User: What is the starting design, and how does it sit on its target?

Reply: It is a nanobody against a bacterial C_GCAxxG_C_C family protein.

Target: MYEDKHKGCARCTVAALQDAIDFIPADEALFRTASCLDGGATPDNSASCGAFTGSGMVIGWLCGTERFGDNSLSHELIHKVHKRFKEEHGSVICKKVRKSADGKCPEVVGMAAKWTAEILLRQFAQYE

Nanobody: EVQLVESGGGLVQAGGSLRLSCVASGITSGLYHMAWYRQPPGNERDWVATILRNGTAYADSVKGRFTVSRDNAKNTLYLQMNSLEPEDTATYYCWDIQRKIWGQGTLVTVSS

Computed backbone of the complex, before any changes:
């Protein structure tokens, strides 16, 4: 049941990151691949939150190397996003996140995009 | 083992241009996630630019003047520096983000 409740949380997260960060170009193929992950990807919302999976798609798109290559950087970064979800919602499962956020999935998307943008900027656009 | 060697540094007048190279050896996969840093004399190492598989990012101080690029057929990272200013004087380092390896550095001096 993704109709009116699902403005595409995974797609919205991808779009928000593409809009917010200069080095994430507006790649339409990346955006379209998020479409199946909206609404927790299941009729009963028992799979992962699209804000989490959409964040993961952007990270993987940026941090990918050769085909079947090293994914350690992408894992490192998505684990940081996972930690924020656990702290804020206790879970990355769509229905649990919805319950934690009192049904306000657009706010979940906004915060996940913010967390992911901060992580990416620290990693790739700020020195240390 | 993987090594990064920068070259192309030197003395240049303000307003001039230089192109730095960073050649990687000992790698079997391409250069995907690379960055340029610089260390002005007596100062900390500052981020300059990053190149990813699918994008680039620049420090505000160099946007529009510097361009990072890559040629994976030659395992080489480049930094094209235009409209150079005395404040750009520094030792420039390439950094492999994935492998966490620094190059040895190349000195750029921009004179008035």
């Amino acid at each position: 049941m993704y109709e009116d409740k699902h403005k595409g949380c995974a797609r919205c997260t991808v779009a928000a990151l593409q809009d917010a960060i200069d080095f994430i170009p507006a790649d339409e193929a990346l955006f379209r691949t998020a479409s199946c992950l909206d609404g927790g990807a299941t009729p009963d919302n028992s799979a992962s939150c699209g804000a989490f999976t959409g964040s993961g798609m952007v990270i993987g798109w940026l941090c990918g190397t050769e085909r079947f290559g090293d994914n350690s950087l992408s894992h490192e970064l998505i684990h940081k996003v996972h930690k924020r979800f656990k702290e804020e919602h206790g879970s990355v499962i769509c229905k649990k996140v919805r319950k934690s956020a009192d049904g306000k999935c657009p706010e979940v998307v906004g915060m996940a995009a913010k967390w992911t943008a901060e992580i990416l900027l620290r990693q790739f656009a700020q020195y240390e | 083992e993987v090594q990064l060697v920068e070259s192309g540094g030197g003395l240049v007048q303000a307003g001039g241009s230089l192109r730095l190279s960073c050649v990687a050896s000992g790698i079997t996969s391409g250069l995907y996630h690379m960055a340029w840093y610089r260390q002005p004399p007596g100062n900390e190492r500052d981020w300059v630019a990053t190149i990813l598989r699918n994008g680039t990012a620049y420090a505000d101080s160099v946007k529009g003047r510097f361009t990072v690029s890559r040629d994976n057929a030659k395992n080489t990272l480049y930094l094209q520096m235009n409209s150079l200013e005395p404040e750009d004087t520094a030792t420039y380092y390439c950094w492999d983000i994935q492998r966490k390896i620094w190059g040895q550095g190349t000195l750029v001096t921009v004179s008035s």

All structures and outcomes here reflect a model's predictions rather than laboratory measurements. Numbering runs sequentially along each chain, not by an antibody scheme.

CDR1 lies against the target's Cys63, Thr65, Glu66 and Leu73. CDR2 covers target Phe23, Trp61, Leu62 and Phe124, while CDR3 reaches Asp70, Ser72 and Phe124. In the nanobody's framework, Trp47 rests on the target's tail and Lys63 pairs with target Asp22.

User: What about valine in place of Ile97 and phenylalanine in place of Lys100?

Reply: In CDR3, Ile97 packs against target Phe124, and Lys100 grazes Glu76. The pair is predicted to diminish binding. No reliable pose emerges, so neither swap can be singled out.

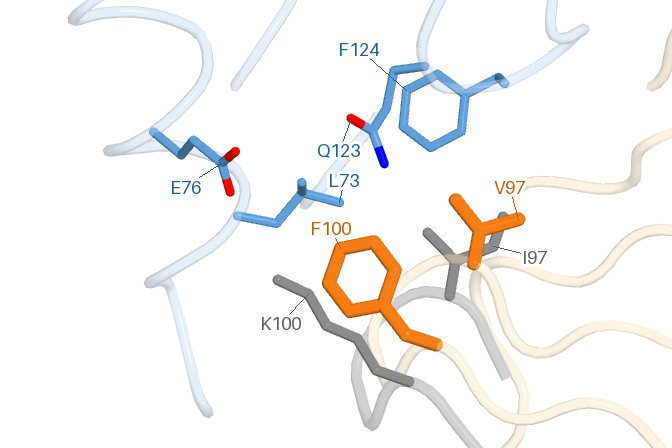
Valine at 97 and phenylalanine at 100 near target Leu73, Glu76 and Phe124, with old side chains gray, new ones orange and target residues blue. Throughout, dashed lines are the polar contacts of just the one model drawn; some don't hold up in repeat predictions, and the text doesn't count them.

User: And asparagine in place of His33?

Reply: This CDR1 histidine touches target Cys63 and Leu73. The swap is a predicted gain and enters the parent sequence. Asparagine keeps both contacts and hydrogen-bonds to the Cys63 backbone, while the nanobody's Arg53 and Asn54 gain backbone bonds to target Leu62. The smaller amide may let CDR2 settle closer.

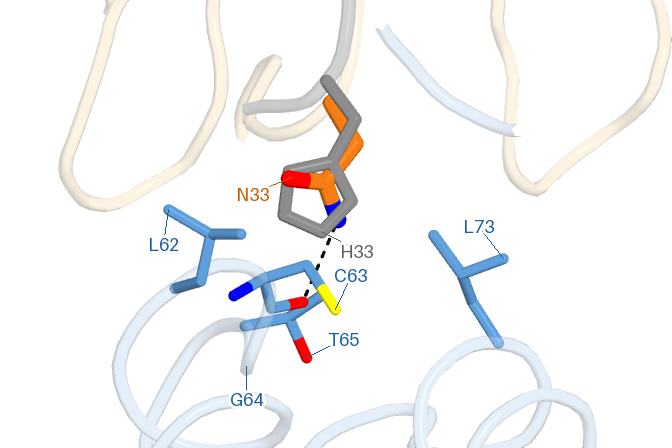
Asparagine at 33 beside target Leu62, Cys63 and Leu73.

User: Asparagine in place of Ser29, with lysine in place of Tyr32?

Reply: Both CDR1 residues touch target Glu66, and Tyr32 also covers Thr65. The design is predicted to bind much more weakly. It has no trustworthy pose, though losing the ring's packing is a possible cause.

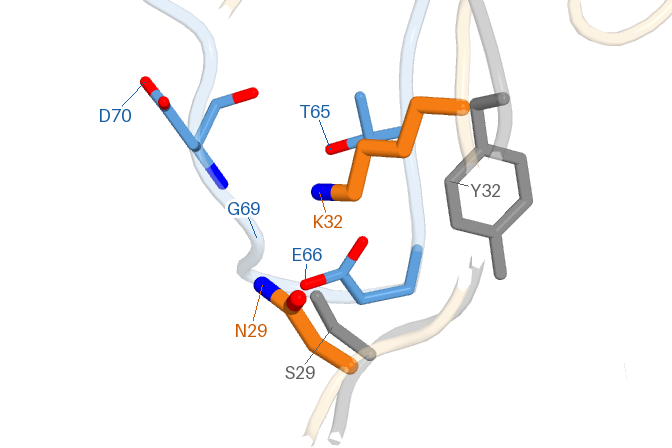
Asparagine at 29 and lysine at 32, overlaid on the parent's pose near target Thr65 and Glu66.

User: How about glutamine in place of Asn54 and aspartate in place of Gln98?

Reply: Asn54 hydrogen-bonds to the target's backbone at Trp61 and Leu62, while Gln98 bonds to Asp70 and touches Leu73. This is a large predicted loss, without a dependable pose. Aspartate might repel target Asp70.

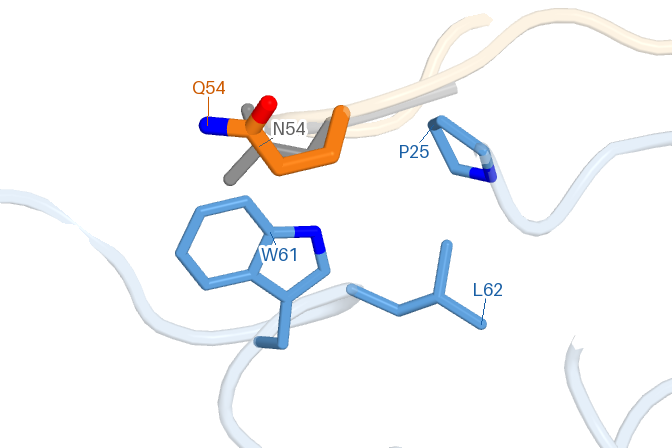
Glutamine at 54 near target Trp61 and Leu62.

User: Leucine in place of Ser29 and methionine in place of Gly55?

Reply: Ser29 meets target Glu66, and Gly55 in CDR2 skims Phe23. Together the swaps are computed to be strongly unfavorable. The pose is uncertain, but methionine may crowd a tight turn.

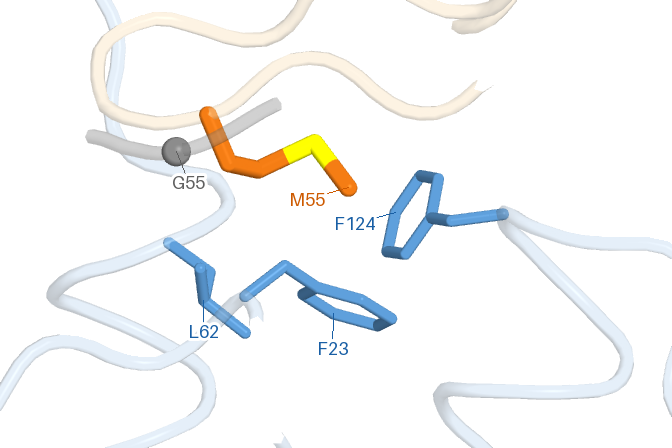
Methionine at 55 near target Phe23 and Leu62.

User: What of tyrosine in place of Ser29 and phenylalanine in place of Ile97?

Reply: In the parent sequence, Ser29 touches target Glu66, and Ile97 lies against Leu73 and Phe124. The pair is predicted to boost binding, and both carry forward. Tyr29 keeps the Glu66 contact and hydrogen-bonds to target Asp70, while Phe97 keeps both hydrophobic partners. Longer reach, broader packing or both could be responsible.

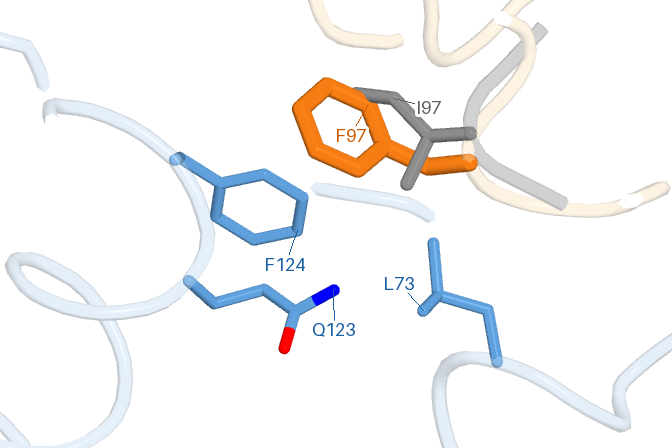
Phenylalanine at 97 beside target Leu73 and Phe124.

User: Asparagine in place of Arg53, plus arginine in place of Asn54?

Reply: These CDR2 residues follow the target from Trp61 to Thr65, hydrogen-bonding to its backbone. Predicted binding is essentially unchanged, so the parent sequence stays. Asn53 bonds to target Gly64 instead of Thr65, and Arg54 packs on Trp61 without bonding to it. Both keep their backbone bonds to Leu62, which may explain the tolerance.

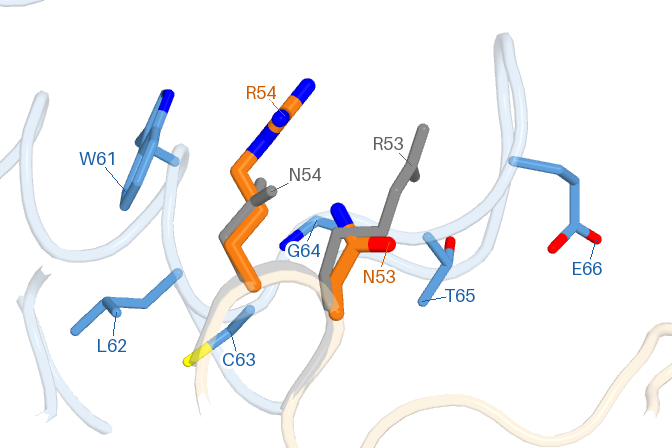
Asparagine at 53 and arginine at 54 along target Trp61 to Glu66.

User: Phenylalanine in place of Leu52 and asparagine in place of Gln98?

Reply: Leu52 sits among target Phe23, Leu62 and Phe124; Gln98 touches Thr65 and Leu73 and bonds to the Asp70 backbone. The swaps are predicted to destabilize the complex. Phe52 keeps the same partners, but Asn98 only brushes the target, perhaps being too short. The nanobody's Asn33 and Arg53 also lose packing on target Cys63.

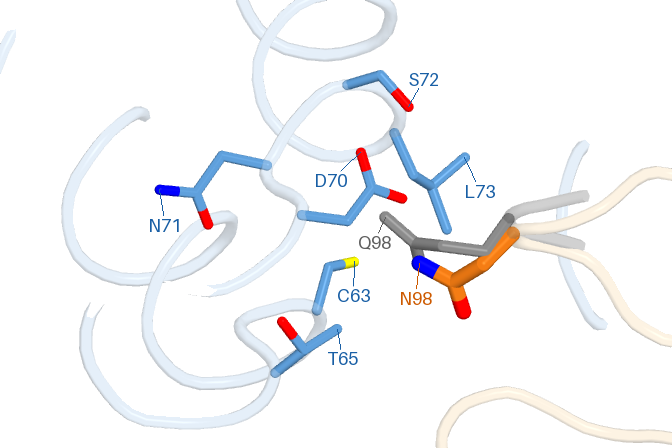
Asparagine at 98 near target Thr65, Asp70 and Leu73.

User: And tyrosine in place of Leu52 with leucine in place of Phe97?

Reply: Both positions press on target Phe124, with Leu52 also meeting Phe23 and Leu62, and Phe97 meeting Leu73. A large loss is predicted, and no convincing pose forms. Burying tyrosine's hydroxyl among hydrophobic residues could be costly.

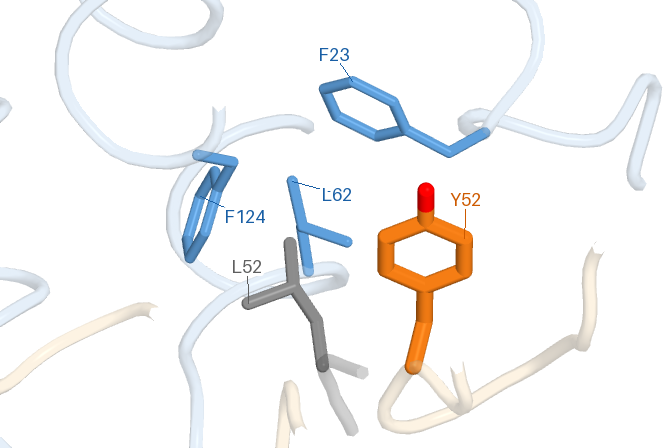
Tyrosine at 52 among target Phe23, Leu62 and Phe124.

User: Glutamine in place of Phe97, on its own?

Reply: The ring spans target Leu73 and Phe124. Replacing it is computed to be unfavorable. Glutamine still touches Phe124 and hydrogen-bonds to target Gln123, but leaves Leu73. The new bond apparently cannot repay the lost hydrophobic packing.

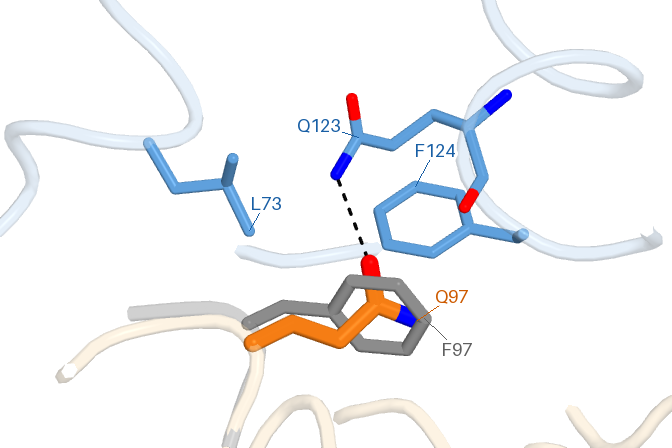
Glutamine at 97 near target Leu73, Gln123 and Phe124.

User: What about threonine in place of Arg53 and tyrosine in place of Gln98?

Reply: Arg53 runs along target Leu62 to Thr65, and Gln98 contacts Thr65, Asp70 and Leu73. This design is predicted to bind more weakly. Both new residues make hydrogen bonds, but Thr53 gives up target Cys63 and Thr65, and Tyr98 retains only Asp70. Thinner packing may be the reason.

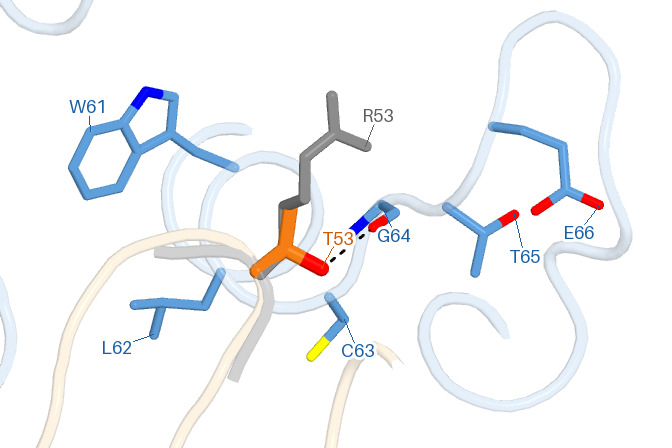
Threonine at 53 beside target Leu62, Gly64 and Thr65.

User: Phenylalanine in place of Leu52, now with alanine in place of Gly55?

Reply: Leu52 occupies the target's Phe23, Leu62 and Phe124 patch, and Gly55 skims Phe23. The combination is predicted to stabilize the complex and joins the parent sequence. Phe52 keeps all three partners, and Ala55 also brushes Leu62, so they may fill the patch better. Nanobody Arg53 shifts from target Leu62 through Gly64 onto Thr65, and the Asp22 salt bridge returns. This hints that Asn98 caused the earlier predicted loss with Phe52, although Ala55 could be compensating.

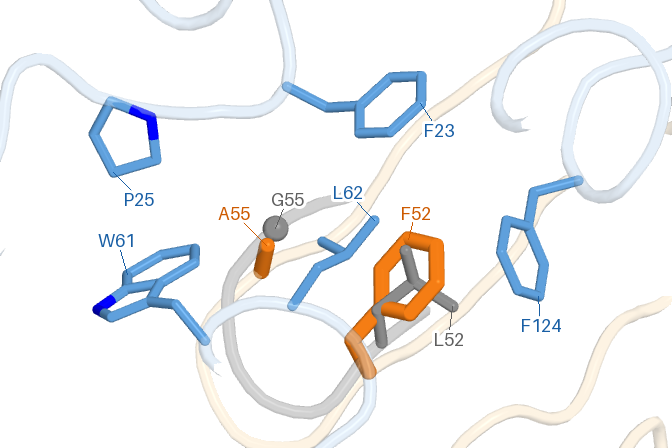
Phenylalanine at 52 and alanine at 55 near target Phe23, Leu62 and Phe124.

User: Tryptophan in place of Tyr32 and aspartate in place of Phe97?

Reply: Tyr32 covers target Thr65 and Glu66, while Phe97 now lies against Gln123 and Phe124. The pair is predicted to diminish binding sharply, leaving no reliable pose. A charge beside Phe124 is a plausible cause, though tryptophan's bulk may contribute.

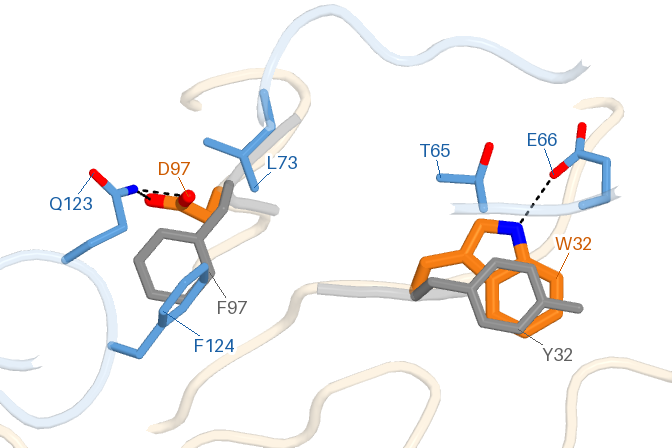
Tryptophan at 32 and aspartate at 97 with target Thr65, Glu66 and Phe124.

User: Serine in place of Thr50?

Reply: This CDR2 threonine packs against target Phe124 and hydrogen-bonds to its backbone. The swap brings a large predicted loss. Serine keeps the bond but not the packing, and the nanobody's Gly30 and Trp47 lose contacts with target Glu66 and Gln126, respectively. Threonine's methyl group seems to help seat the whole interface.

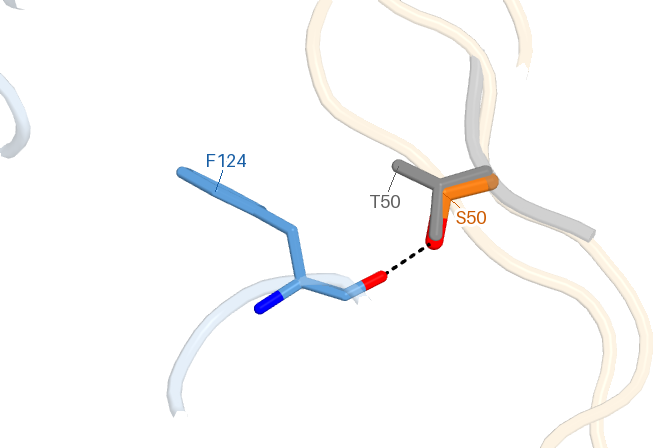
Serine at 50 beside target Phe124.

User: Leucine in place of Thr50, with phenylalanine in place of Ala55?

Reply: Thr50 holds target Phe124, and Ala55 lightly touches Phe23 and Leu62. The design is computed to be very unfavorable, with no settled pose. Leucine lacks threonine's hydrogen-bonding hydroxyl, and either larger side chain might clash.

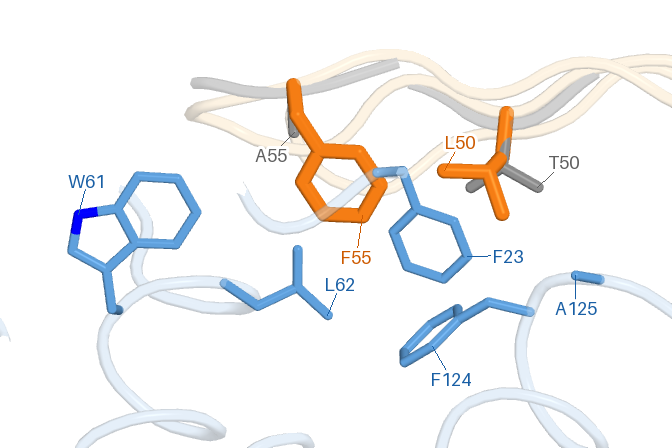
Leucine at 50 and phenylalanine at 55, overlaid on the parent's pose near target Phe23, Leu62 and Phe124.

User: How about isoleucine in place of Ala57 and serine in place of Gln98?

Reply: Ala57 in CDR2 touches target Phe23; Gln98 bonds to Asp70 and meets Leu73. Predicted binding holds about level, and the parent sequence is kept. Ile57 additionally reaches target Phe124, while Ser98 makes only glancing contacts and the Asp22 salt bridge disappears. The changes may offset each other.

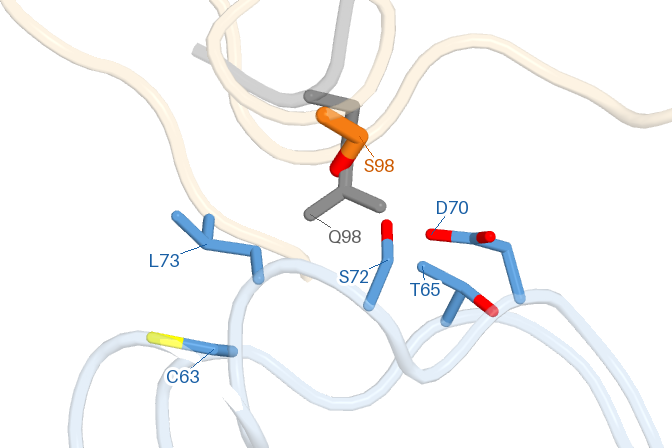
Serine at 98 near target Asp70, Ser72 and Leu73.

User: Histidine in place of Ala57 and aspartate in place of Phe97?

Reply: Ala57 rests on target Phe23, and Phe97 on Gln123 and Phe124. Binding is predicted to be far weaker, and no credible pose appears. Both designs with Asp97 fare this way, suggesting the charge is unwelcome, though neither isolates it.

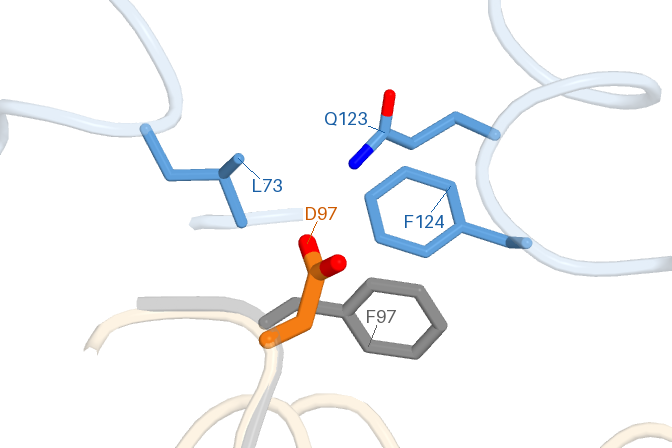
Aspartate at 97, overlaid on the parent's pose near target Gln123 and Phe124.

User: Which design comes out best overall?

Reply: The one carrying Tyr29, Asn33, Phe52, Ala55 and Phe97. It is predicted to bind far more tightly than the start, with moderate confidence in its interface.

Final sequence: EVQLVESGGGLVQAGGSLRLSCVASGITYGLYNMAWYRQPPGNERDWVATIFRNATAYADSVKGRFTVSRDNAKNTLYLQMNSLEPEDTATYYCWDFQRKIWGQGTLVTVSS

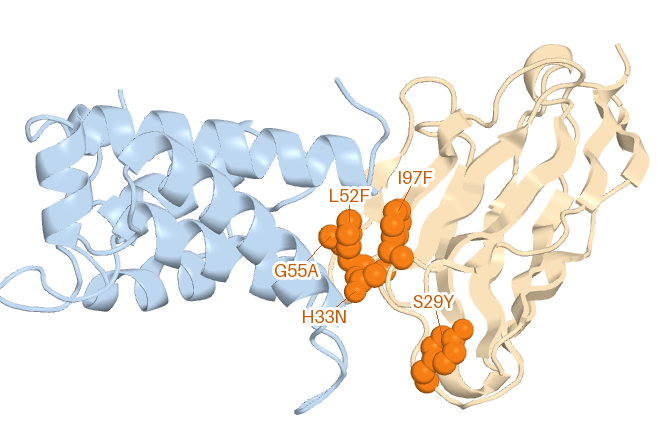
The final complex, with the target pale blue, the nanobody pale orange and changed side chains as orange spheres.

User: What does this target want from a binder?

Reply: The predictions favor hydrophobic cover over the target's Phe23, Leu62 and Phe124, supplied by the nanobody's Trp47, Phe52 and Phe97, with a small residue at 55. Nanobody Thr50 appears to need both its hydroxyl and its methyl.

Around that core, they favor polar side chains that reach the target's backbone, notably nanobody Asn33 bonding to target Cys63. Tyr32 covers target Thr65 and Glu66, Gln98 bonds to Asp70, and the nanobody's Lys63 and Lys100 pair with target Asp22 and Glu76. Nanobody positions 53 and 54 tolerate some polar exchange. Tyr29 arrives in a favorable pair but is not among the final interface's main contacts.

The predictions argue most clearly against serine at nanobody position 50 and glutamine at 97. On evidence from paired swaps only, they also disfavor aspartate at 97 or 98, tyrosine at 52, replacing Tyr32, and bulk at 55.